The target, a bacterial coenzyme Q-binding protein COQ10 START domain-containing protein: MKVYRLNRRQQLPIGLREAWPFFSTPNNLQSITPHFLKFRITSNVPDEIHSGLIITYRIAAVAGIPMTWVTEIKHVEPPFRFVDEQRIGPFRFWYHEHRFRETEGGIEMEDTVHYVMPLGWVGRFVHAVFIRARLEAIFDFRRDYLDRLWRSREQPAAVSGPHQPDFSATSM

The starting design, a minibinder of 68 residues: LKGNYTESEEFVLVSIIIVFDALPSKAAQRAFIDMMKAAGARSEMTPRDQFAMDDLIEDLEERHRARN

Folding the sequences together gives this model.
């Protein structure tokens, strides 16, 4: 079983007091998700996440074919950390850790995703052909959107420079 | 596809069908199927993964036969 890892870091010129409410509000997920995914939350969600929260949504990840994704929110440690874990969805395993820490010019936001493709070598082939690039595009959109959202708050060095993902394969 | 698949399995199987339909020629499609059969023959897979592979290959063969 091959465990893939994606890691992204991004500087934002805002404080934790502004960042945490934005990222901990489920309805904000649509604005940071590319339109080609046709992302739509289908479950009732609270204004703020808590550990054990189940979020259900639809996405169209491949050729417009709709799929159901069920997420459990875990390890909520305001304003520093939360995890979303796939319970049902396109991956055999998906564990997405969000971390926020203060920096001199604002915050650093870190996304770490561990995921497993289904169907063994067949899944690894699909990953190599287009899933890796699709995931990069999703996080590139997220990065660019967040940079534009808070551009008017520019602080020295906290805003600049996109962070490239680390797509190092993690052995198991 | 005749099996009942989880969301994740369906995601992978459908992704391969899309790649296959987009191949530039009937000959490329034949090579793709032959490669998958050879890779499957060398691979240890669970009975469920083997069933999904066989089901997928059958679907691809039908699509290949239907191509002009």
């Amino acid at each position: 079983m091959k465990v893939y890892r994606l890691n992204r870091r991004q500087q934002l010129p805002i404080g934790l007091r502004e960042a945490w409410p934005f990222f901990s509000t489920p309805n904000n997920l649509q604005s940071i998700t590319p339109h080609f995914l046709k992302f739509r939350i289908t479950s009732n969600v609270p204004d703020e996440i808590h550990s054990g929260l189940i979020i259900t949504y639809r996405i169209a990840a491949v050729a417009g074919i709709p799929m159901t994704w069920v997420t459990e929110i875990k390890h909520v440690e305001p304003p520093f950390r939360f995890v979303d874990e796939q319970r049902i969805g396109p991956f055999r395993f998906w564990y997405h850790e969000h971390r926020f820490r203060e920096t001199e010019g604002g915050i650093e936001m870190e996304d770490t995703v561990h995921y497993v493709m289904p169907l063994g070598w067949v899944g690894r082939f699909v990953h190599a052909v287009f899933i890796r690039a699709r995931l990069e595009a999703i996080f590139d959109f997220r990065r660019d959107y967040l940079d534009r959202l808070w551009r008017s708050r520019e602080q020295p060095a906290a805003v600049s420079g996109p962070h490239q993902p680390d797509f190092s394969a993690t052995s198991m | 596809l005749k099996g009942n698949y989880t969301e994740s399995e369906e995601f992978v199987l459908v992704s391969i069908i899309i790649v296959f339909d987009a191949l530039p020629s009937k000959a490329a499609q034949r090579a793709f199927i032959d490669m998958m059969k050879a890779a499957g023959a060398r691979s240890e897979m669970t009975p469920r993964d083997q069933f999904a592979m066989d089901d997928l290959i059958e679907d691809l063969e039908e699509r290949h036969r239907a191509r002009n």

The site on the target is largely hydrophobic. It includes a patch around Val62 and Met67, a stretch from Ile88 to Arg92, and a loop through Pro118, Leu119 and Gly120 that leads into a helix bearing Trp121, Val122, Phe125 and Val126. The binder lays its first helix across these regions, while its second and third helices meet the target around Leu119, Trp121 and Phe125.

All structures and binding outcomes here are computed predictions, with nothing measured in the laboratory. Each step alters the parent, meaning the best design so far, and is judged against it.

Following Ser8 to Glu and Glu9 to Asp, how does the binder compare with the starting design?

Prediction: It binds worse. In the parent's first helix, Ser8 makes a backbone-to-backbone hydrogen bond with target Gly89 and nestles against Pro90, Phe91 and Pro118, while binder Glu9 touches target Leu119. The variant cannot be placed reliably on the target. Glutamate may be too large for the serine's space, but either change could be responsible.

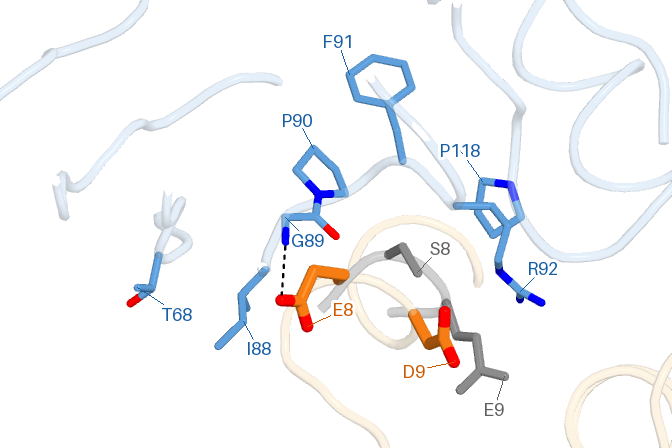
Ser8 to Glu and Glu9 to Asp near target Gly89, Pro90, Phe91 and Pro118, with old side chains gray, new ones orange and target residues blue. Here and below, any dashes link polar atoms that lie close in one sampled model; the text goes by what most predictions agree on, which may be fewer bonds.

If the binder carries Glu7 to Leu, does its binding get stronger?

Prediction: No, it stays about the same, and the parent is retained. This first-helix position keeps its contact with target Gly89 and trades Ile88 for Met67. Exchanging one hydrophobic neighbour for another seems to bring little net benefit.

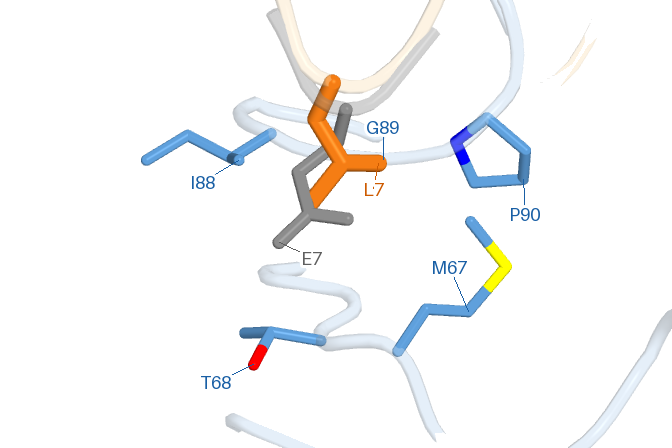
Glu7 to Leu, with target Met67, Ile88 and Gly89.

How does Val12 to Ala affect the binder's engagement with the target?

Prediction: It weakens engagement. Val12, in the first helix, sits among target Pro118, Leu119, Val122, Gly123 and Val126. No dependable bound arrangement emerges with alanine, whose lone methyl group probably leaves this hydrophobic hollow underfilled.

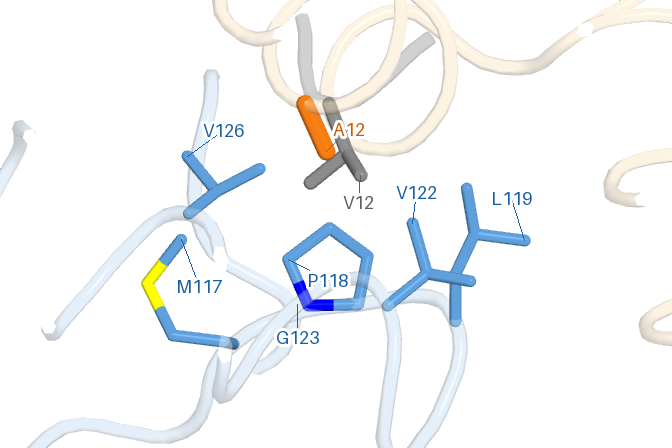
Val12 to Ala, among target Pro118, Leu119, Val122 and Val126.

Following Glu9 to His, how does the binder compare with the parent?

Prediction: It binds worse. Glu9 rests against target Leu119, probably through the nonpolar part of its flexible side chain. A histidine ring may do this less well, although the variant's placement is too uncertain to show it.

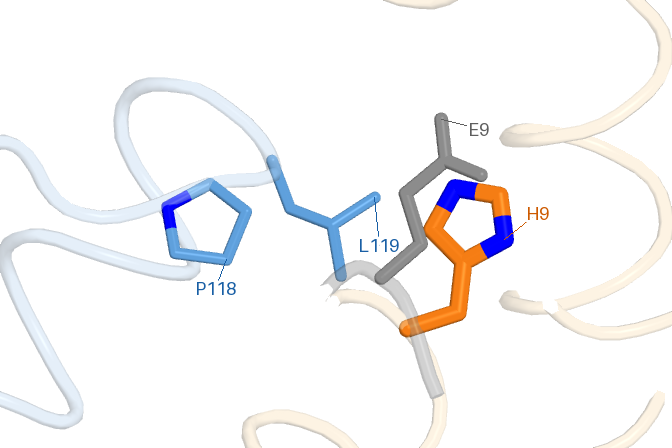
Glu9 to His, beside target Pro118 and Leu119.

If the binder carries Phe11 to Gly and Ala39 to Leu, does its binding get stronger?

Prediction: No, it weakens. Phe11 reaches from the first helix to target Val62, Met67, Pro90 and Ile131, and Ala39 in the binder's second helix touches target Trp121. The altered complex is too uncertain to read. Removing a ring that links separate parts of the site is a plausible cause, but the leucine may also contribute.

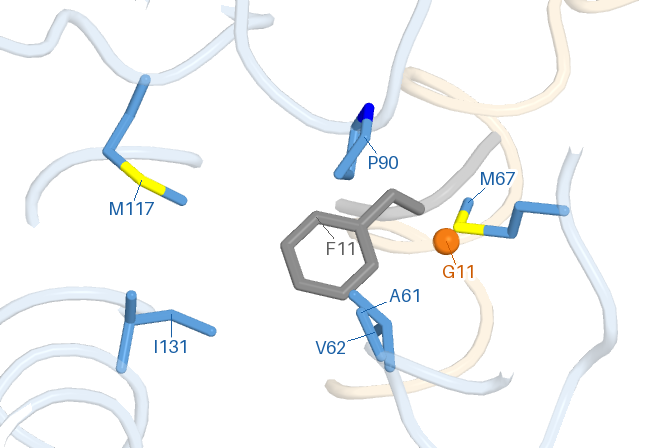
Phe11 to Gly, with target Val62, Met67, Pro90 and Ile131.

How does Asp49 to Glu affect engagement with the target?

Prediction: It strengthens engagement, and the variant becomes the parent. Asp49, in the third helix, touches target Leu119. Glutamate keeps that contact and adds a hydrogen bond to the backbone of target Gly120, presumably because its extra methylene carries the same charged group farther. Elsewhere, binder Ala52 gains contact with target Leu119, and binder Met53 loses target Val122.

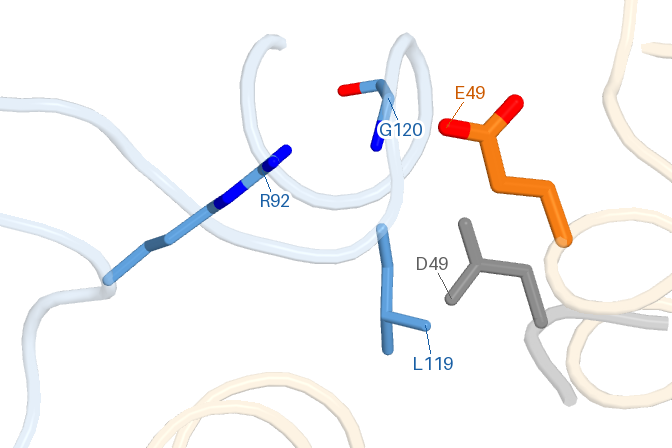
Asp49 to Glu, with target Arg92, Leu119 and Gly120.

Following Ser15 to Tyr and Met36 to Tyr, how does the binder compare with the parent?

Prediction: It binds worse. In the first helix, Ser15 only grazes target Val62 and Val126, whereas tyrosine presses against both and against Phe130. In the second, Tyr36 keeps the methionine's contact with target Trp121 and adds Val122. The added contacts do not explain the loss, though the bulky rings may crowd the interface.

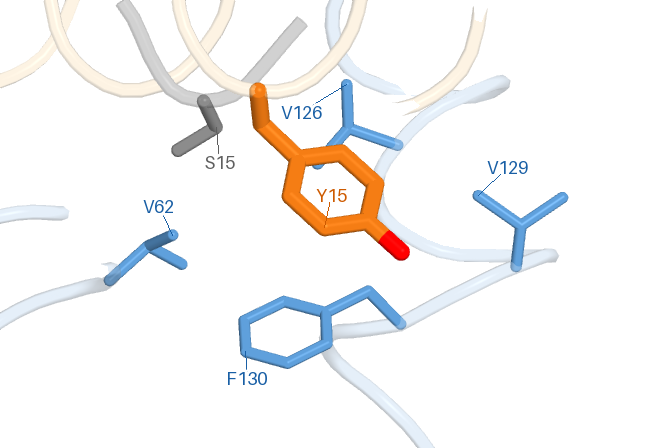
Ser15 to Tyr, with target Val62, Val126 and Phe130.

If the binder carries Ala39 to Glu, does its binding get stronger?

Prediction: No, it weakens. Alanine lies against target Trp121, but glutamate finds no lasting partner. Other contacts shift: binder Val12 loses target Val126, for example, while binder Val19 gains target Phe125 and Phe130. A carboxylate may be a poor neighbour for the tryptophan's electron-rich ring.

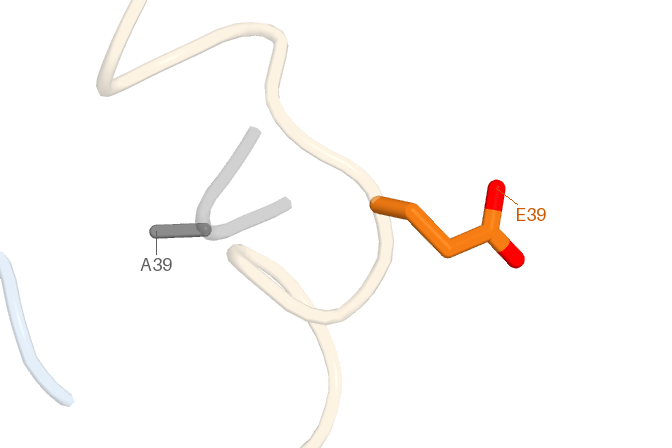
Ala39 to Glu, with the parent overlaid on the variant's pose and no target residue near enough to draw.

How does Val19 to Met affect engagement with the target?

Prediction: It strengthens engagement, and Met19 is carried forward alongside Glu49. Valine at this first-helix position has no consistent contact with the target, whereas methionine reaches target Val129. The longer, flexible side chain appears to extend the hydrophobic interface.

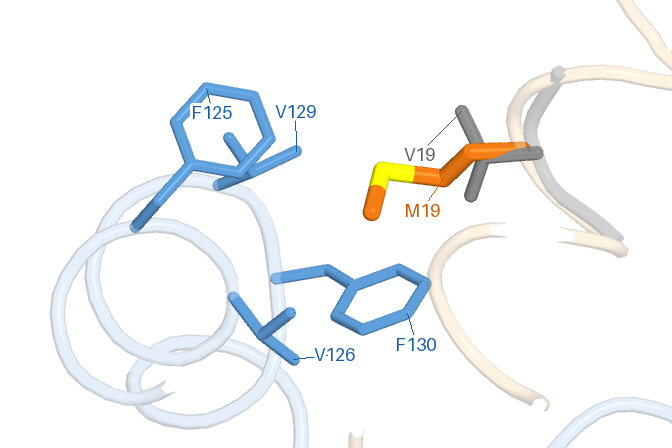
Val19 to Met, with target Phe125, Val126, Val129 and Phe130.

Following Phe11 to Leu and Glu49 to Gln, how does the binder compare with the parent?

Prediction: It binds far worse. Leu11 retains target Val62, Met67 and Pro90 but loses Ala61 and Ile131. Binder Gln49 still touches target Leu119 but lacks the hydrogen bond to Gly120. Both changes look conservative, yet each removes an interaction, and their shares of the loss cannot be separated.

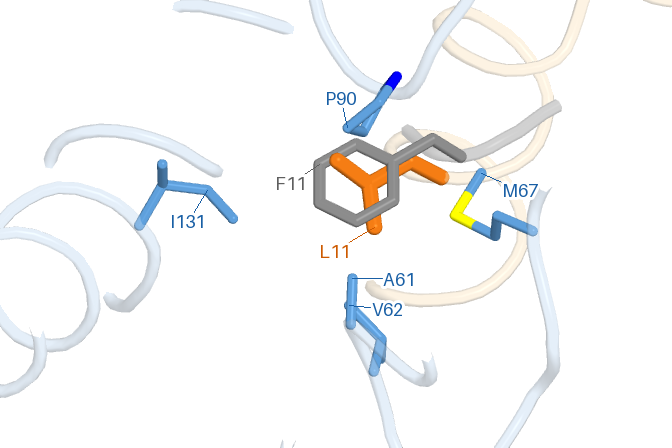
Phe11 to Leu, with target Ala61, Val62, Met67, Pro90 and Ile131.

If the binder carries Ala39 to Ile and Gly40 to Leu, does its binding get stronger?

Prediction: No, it weakens greatly. Both new second-helix side chains lie against target Trp121, which the alanine already touches and the glycine only brushes. Meanwhile, binder Met36 and Met45 lose contact with that ring, suggesting that the added bulk displaces existing packing.

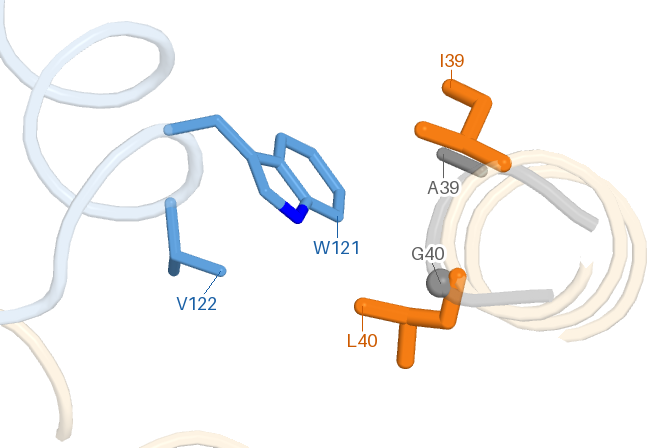
Ala39 to Ile and Gly40 to Leu, beside target Trp121 and Val122.

How does Val12 to Ile affect engagement with the target?

Prediction: It weakens engagement sharply. Isoleucine keeps all the valine's partners and adds target Met117, while binder Ala52 loses target Leu119. Since alanine also fares worse here, the hollow seems closely matched to valine, with little room for another carbon.

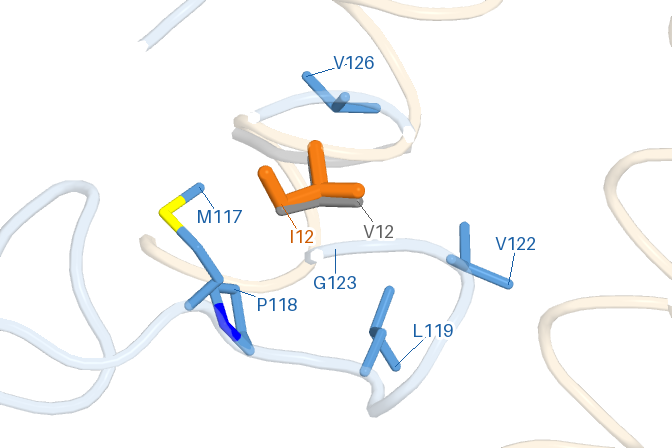
Val12 to Ile, among target Met117, Pro118, Leu119, Val122 and Val126.

Following Ile16 to Phe, how does the binder compare with the parent?

Prediction: It binds far worse. Ile16, in the first helix, meets target Val126, and phenylalanine also reaches Val122 and Phe125. The contacts alone do not account for the drop, but a rigid ring may fit awkwardly against the target's helix.

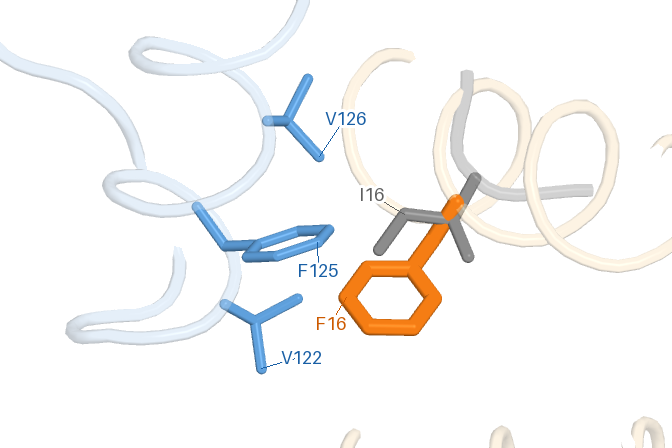
Ile16 to Phe, with target Val122, Phe125 and Val126.

If the binder carries Glu49 to Asp, does its binding get stronger?

Prediction: No, it weakens. Returning to aspartate preserves contact with target Leu119 but gives up the hydrogen bond to Gly120, and binder Ala52 parts from that leucine. The charge is unchanged, which supports the idea that reach matters here.

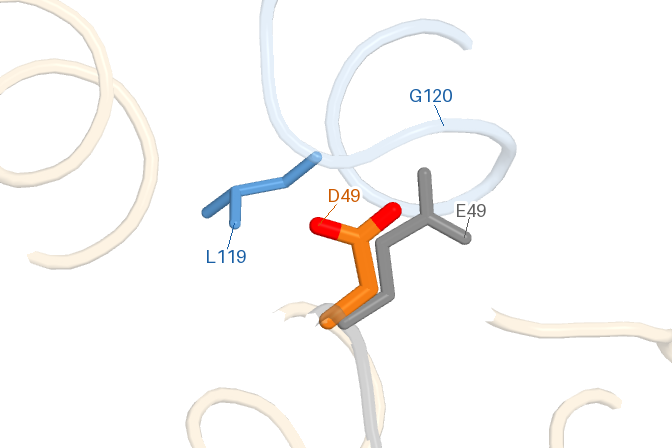
Glu49 to Asp, beside target Leu119 and Gly120.

How do Glu7 to Pro and Ala39 to Arg affect engagement with the target?

Prediction: They strengthen engagement, and both join Met19 and Glu49 in the parent. Pro7 keeps target Ile88 but lets go of Gly89, and binder Arg39 touches target Trp121 as the alanine does. Binder Glu9 gains target Pro118, while binder Met19 loses target Val129. Proline may steady the beginning of the first helix, and arginine can lie favorably against an aromatic ring, but neither change is tested alone.

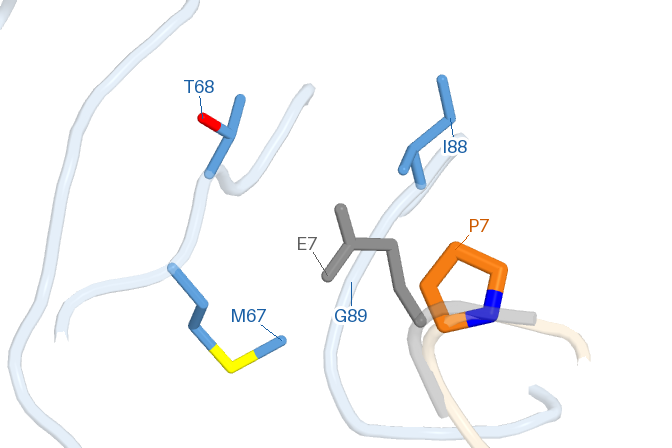
Glu7 to Pro, with target Met67, Ile88 and Gly89.

Following Ser8 to Gln and Ile16 to Val, how does the binder compare with the parent?

Prediction: It binds far worse. Gln8 still lies against target Pro90, Phe91 and Pro118, but the backbone hydrogen bond with Gly89 gives way to a bond to the backbone of Phe91. At binder position 16, the shorter valine only skims target Val122 and Val126, where isoleucine rests firmly on Val126. Either the altered hydrogen bonding or the looser packing could be costly.

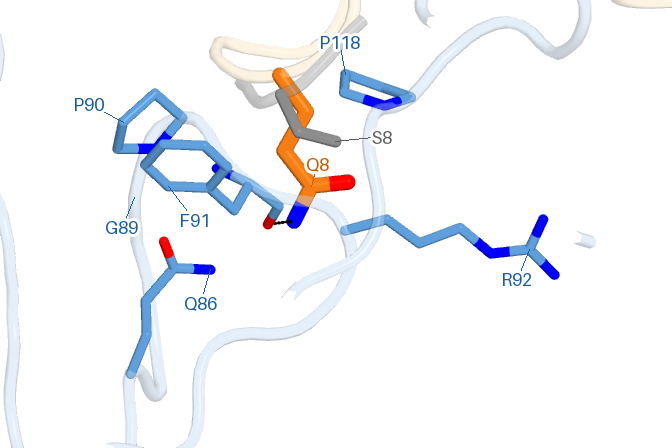
Ser8 to Gln, with target Gly89, Pro90, Phe91 and Pro118.

If the binder carries Ser8 to Val, does its binding get stronger?

Prediction: No, it weakens greatly, and the variant has no reliable placement on the target. The serine's backbone hydrogen bond with target Gly89 requires a close approach. A branched side chain may prevent that approach in the space bounded by target Pro90, Phe91 and Pro118.

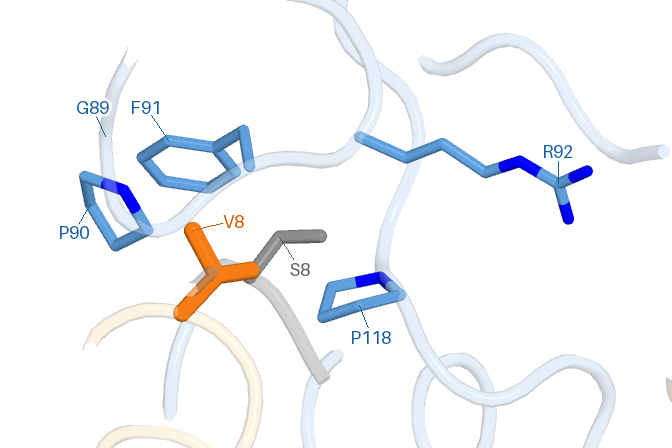
Ser8 to Val, with target Gly89, Pro90, Phe91 and Pro118.

How does Glu9 to His affect engagement when made in the present parent?

Prediction: It weakens engagement sharply. Glu9 now touches target Pro118 and Leu119, and histidine keeps only Leu119. The binder's first helix gains contacts elsewhere, but its Ser43 and Met45 lose target Trp121, and its Met35 loses target Phe125. The ring may shift how the whole binder sits.

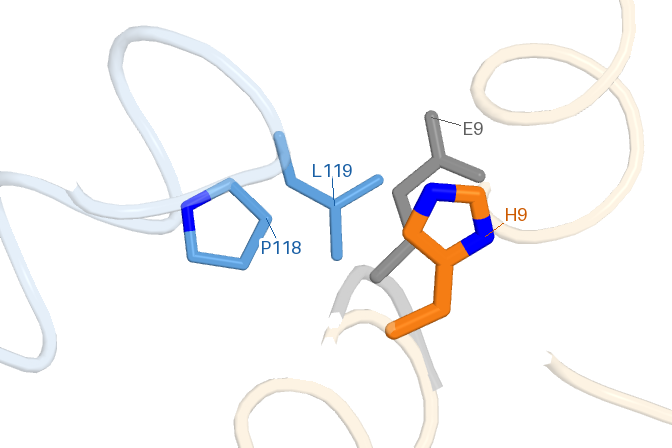
Glu9 to His, with target Pro118 and Leu119.

Following Met53 to Phe, how does the binder compare with the parent?

Prediction: It binds better, and the change is kept. Both side chains reach from the third helix to target Trp121, and with phenylalanine in place, binder Met19 regains target Val129. An aromatic ring may fit the tryptophan more snugly than a flexible methionine does.

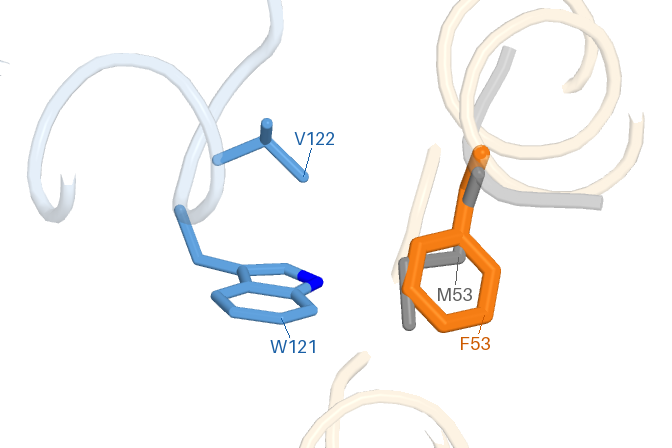
Met53 to Phe, beside target Trp121 and Val122.

This last variant is the best overall and is predicted to bind far better than the starting design. It carries Glu7 to Pro, Val19 to Met, Ala39 to Arg, Asp49 to Glu and Met53 to Phe, and its interface is modelled with confidence.

Its sequence: LKGNYTPSEEFVLVSIIIMFDALPSKAAQRAFIDMMKARGARSEMTPREQFAFDDLIEDLEERHRARN

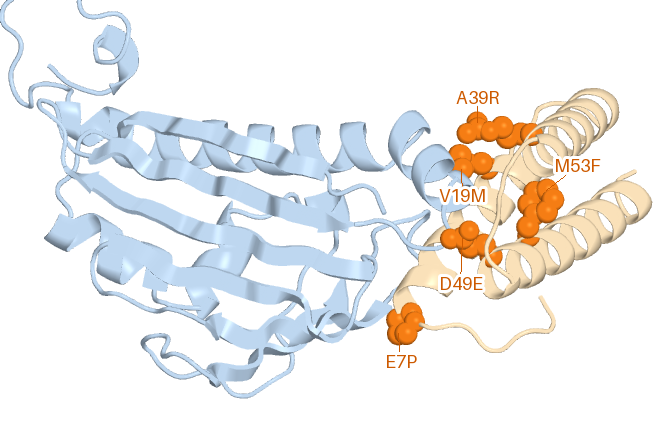
The whole final complex, with the target pale blue, the binder pale orange and side chains that differ from the start as orange spheres.

The predictions favor a binder whose first helix fits the hydrophobic site closely. Small Ser8 sits where the backbone bonds to target Gly89. The binder's Phe11 spans target Val62, Met67, Pro90 and Ile131, its Val12 fills the hollow by target Leu119 and Val122, and its Ile16 rests on target Val126. At position 19, a longer hydrophobic side chain, methionine, is preferred to valine and can reach target Val129.

On the other helices, the predictions favor glutamate at position 49, long enough to bond to the backbone of target Gly120, and phenylalanine at 53 against target Trp121. Binder Arg39 also meets that tryptophan, although it lies near the like charge of target Arg124 and is supported only in combination with binder Pro7.

The predictions argue against enlarging binder Ser8, resizing Val12, or placing histidine at 9, phenylalanine at 16 or glutamate at 39. Paired changes also caution against shrinking Phe11, putting tyrosines at 15 and 36, or putting branched hydrophobic residues at both 39 and 40. Several of these variants touch more of the target yet have weaker predicted binding, so this surface appears to reward side chains of matching size and reach more than added bulk.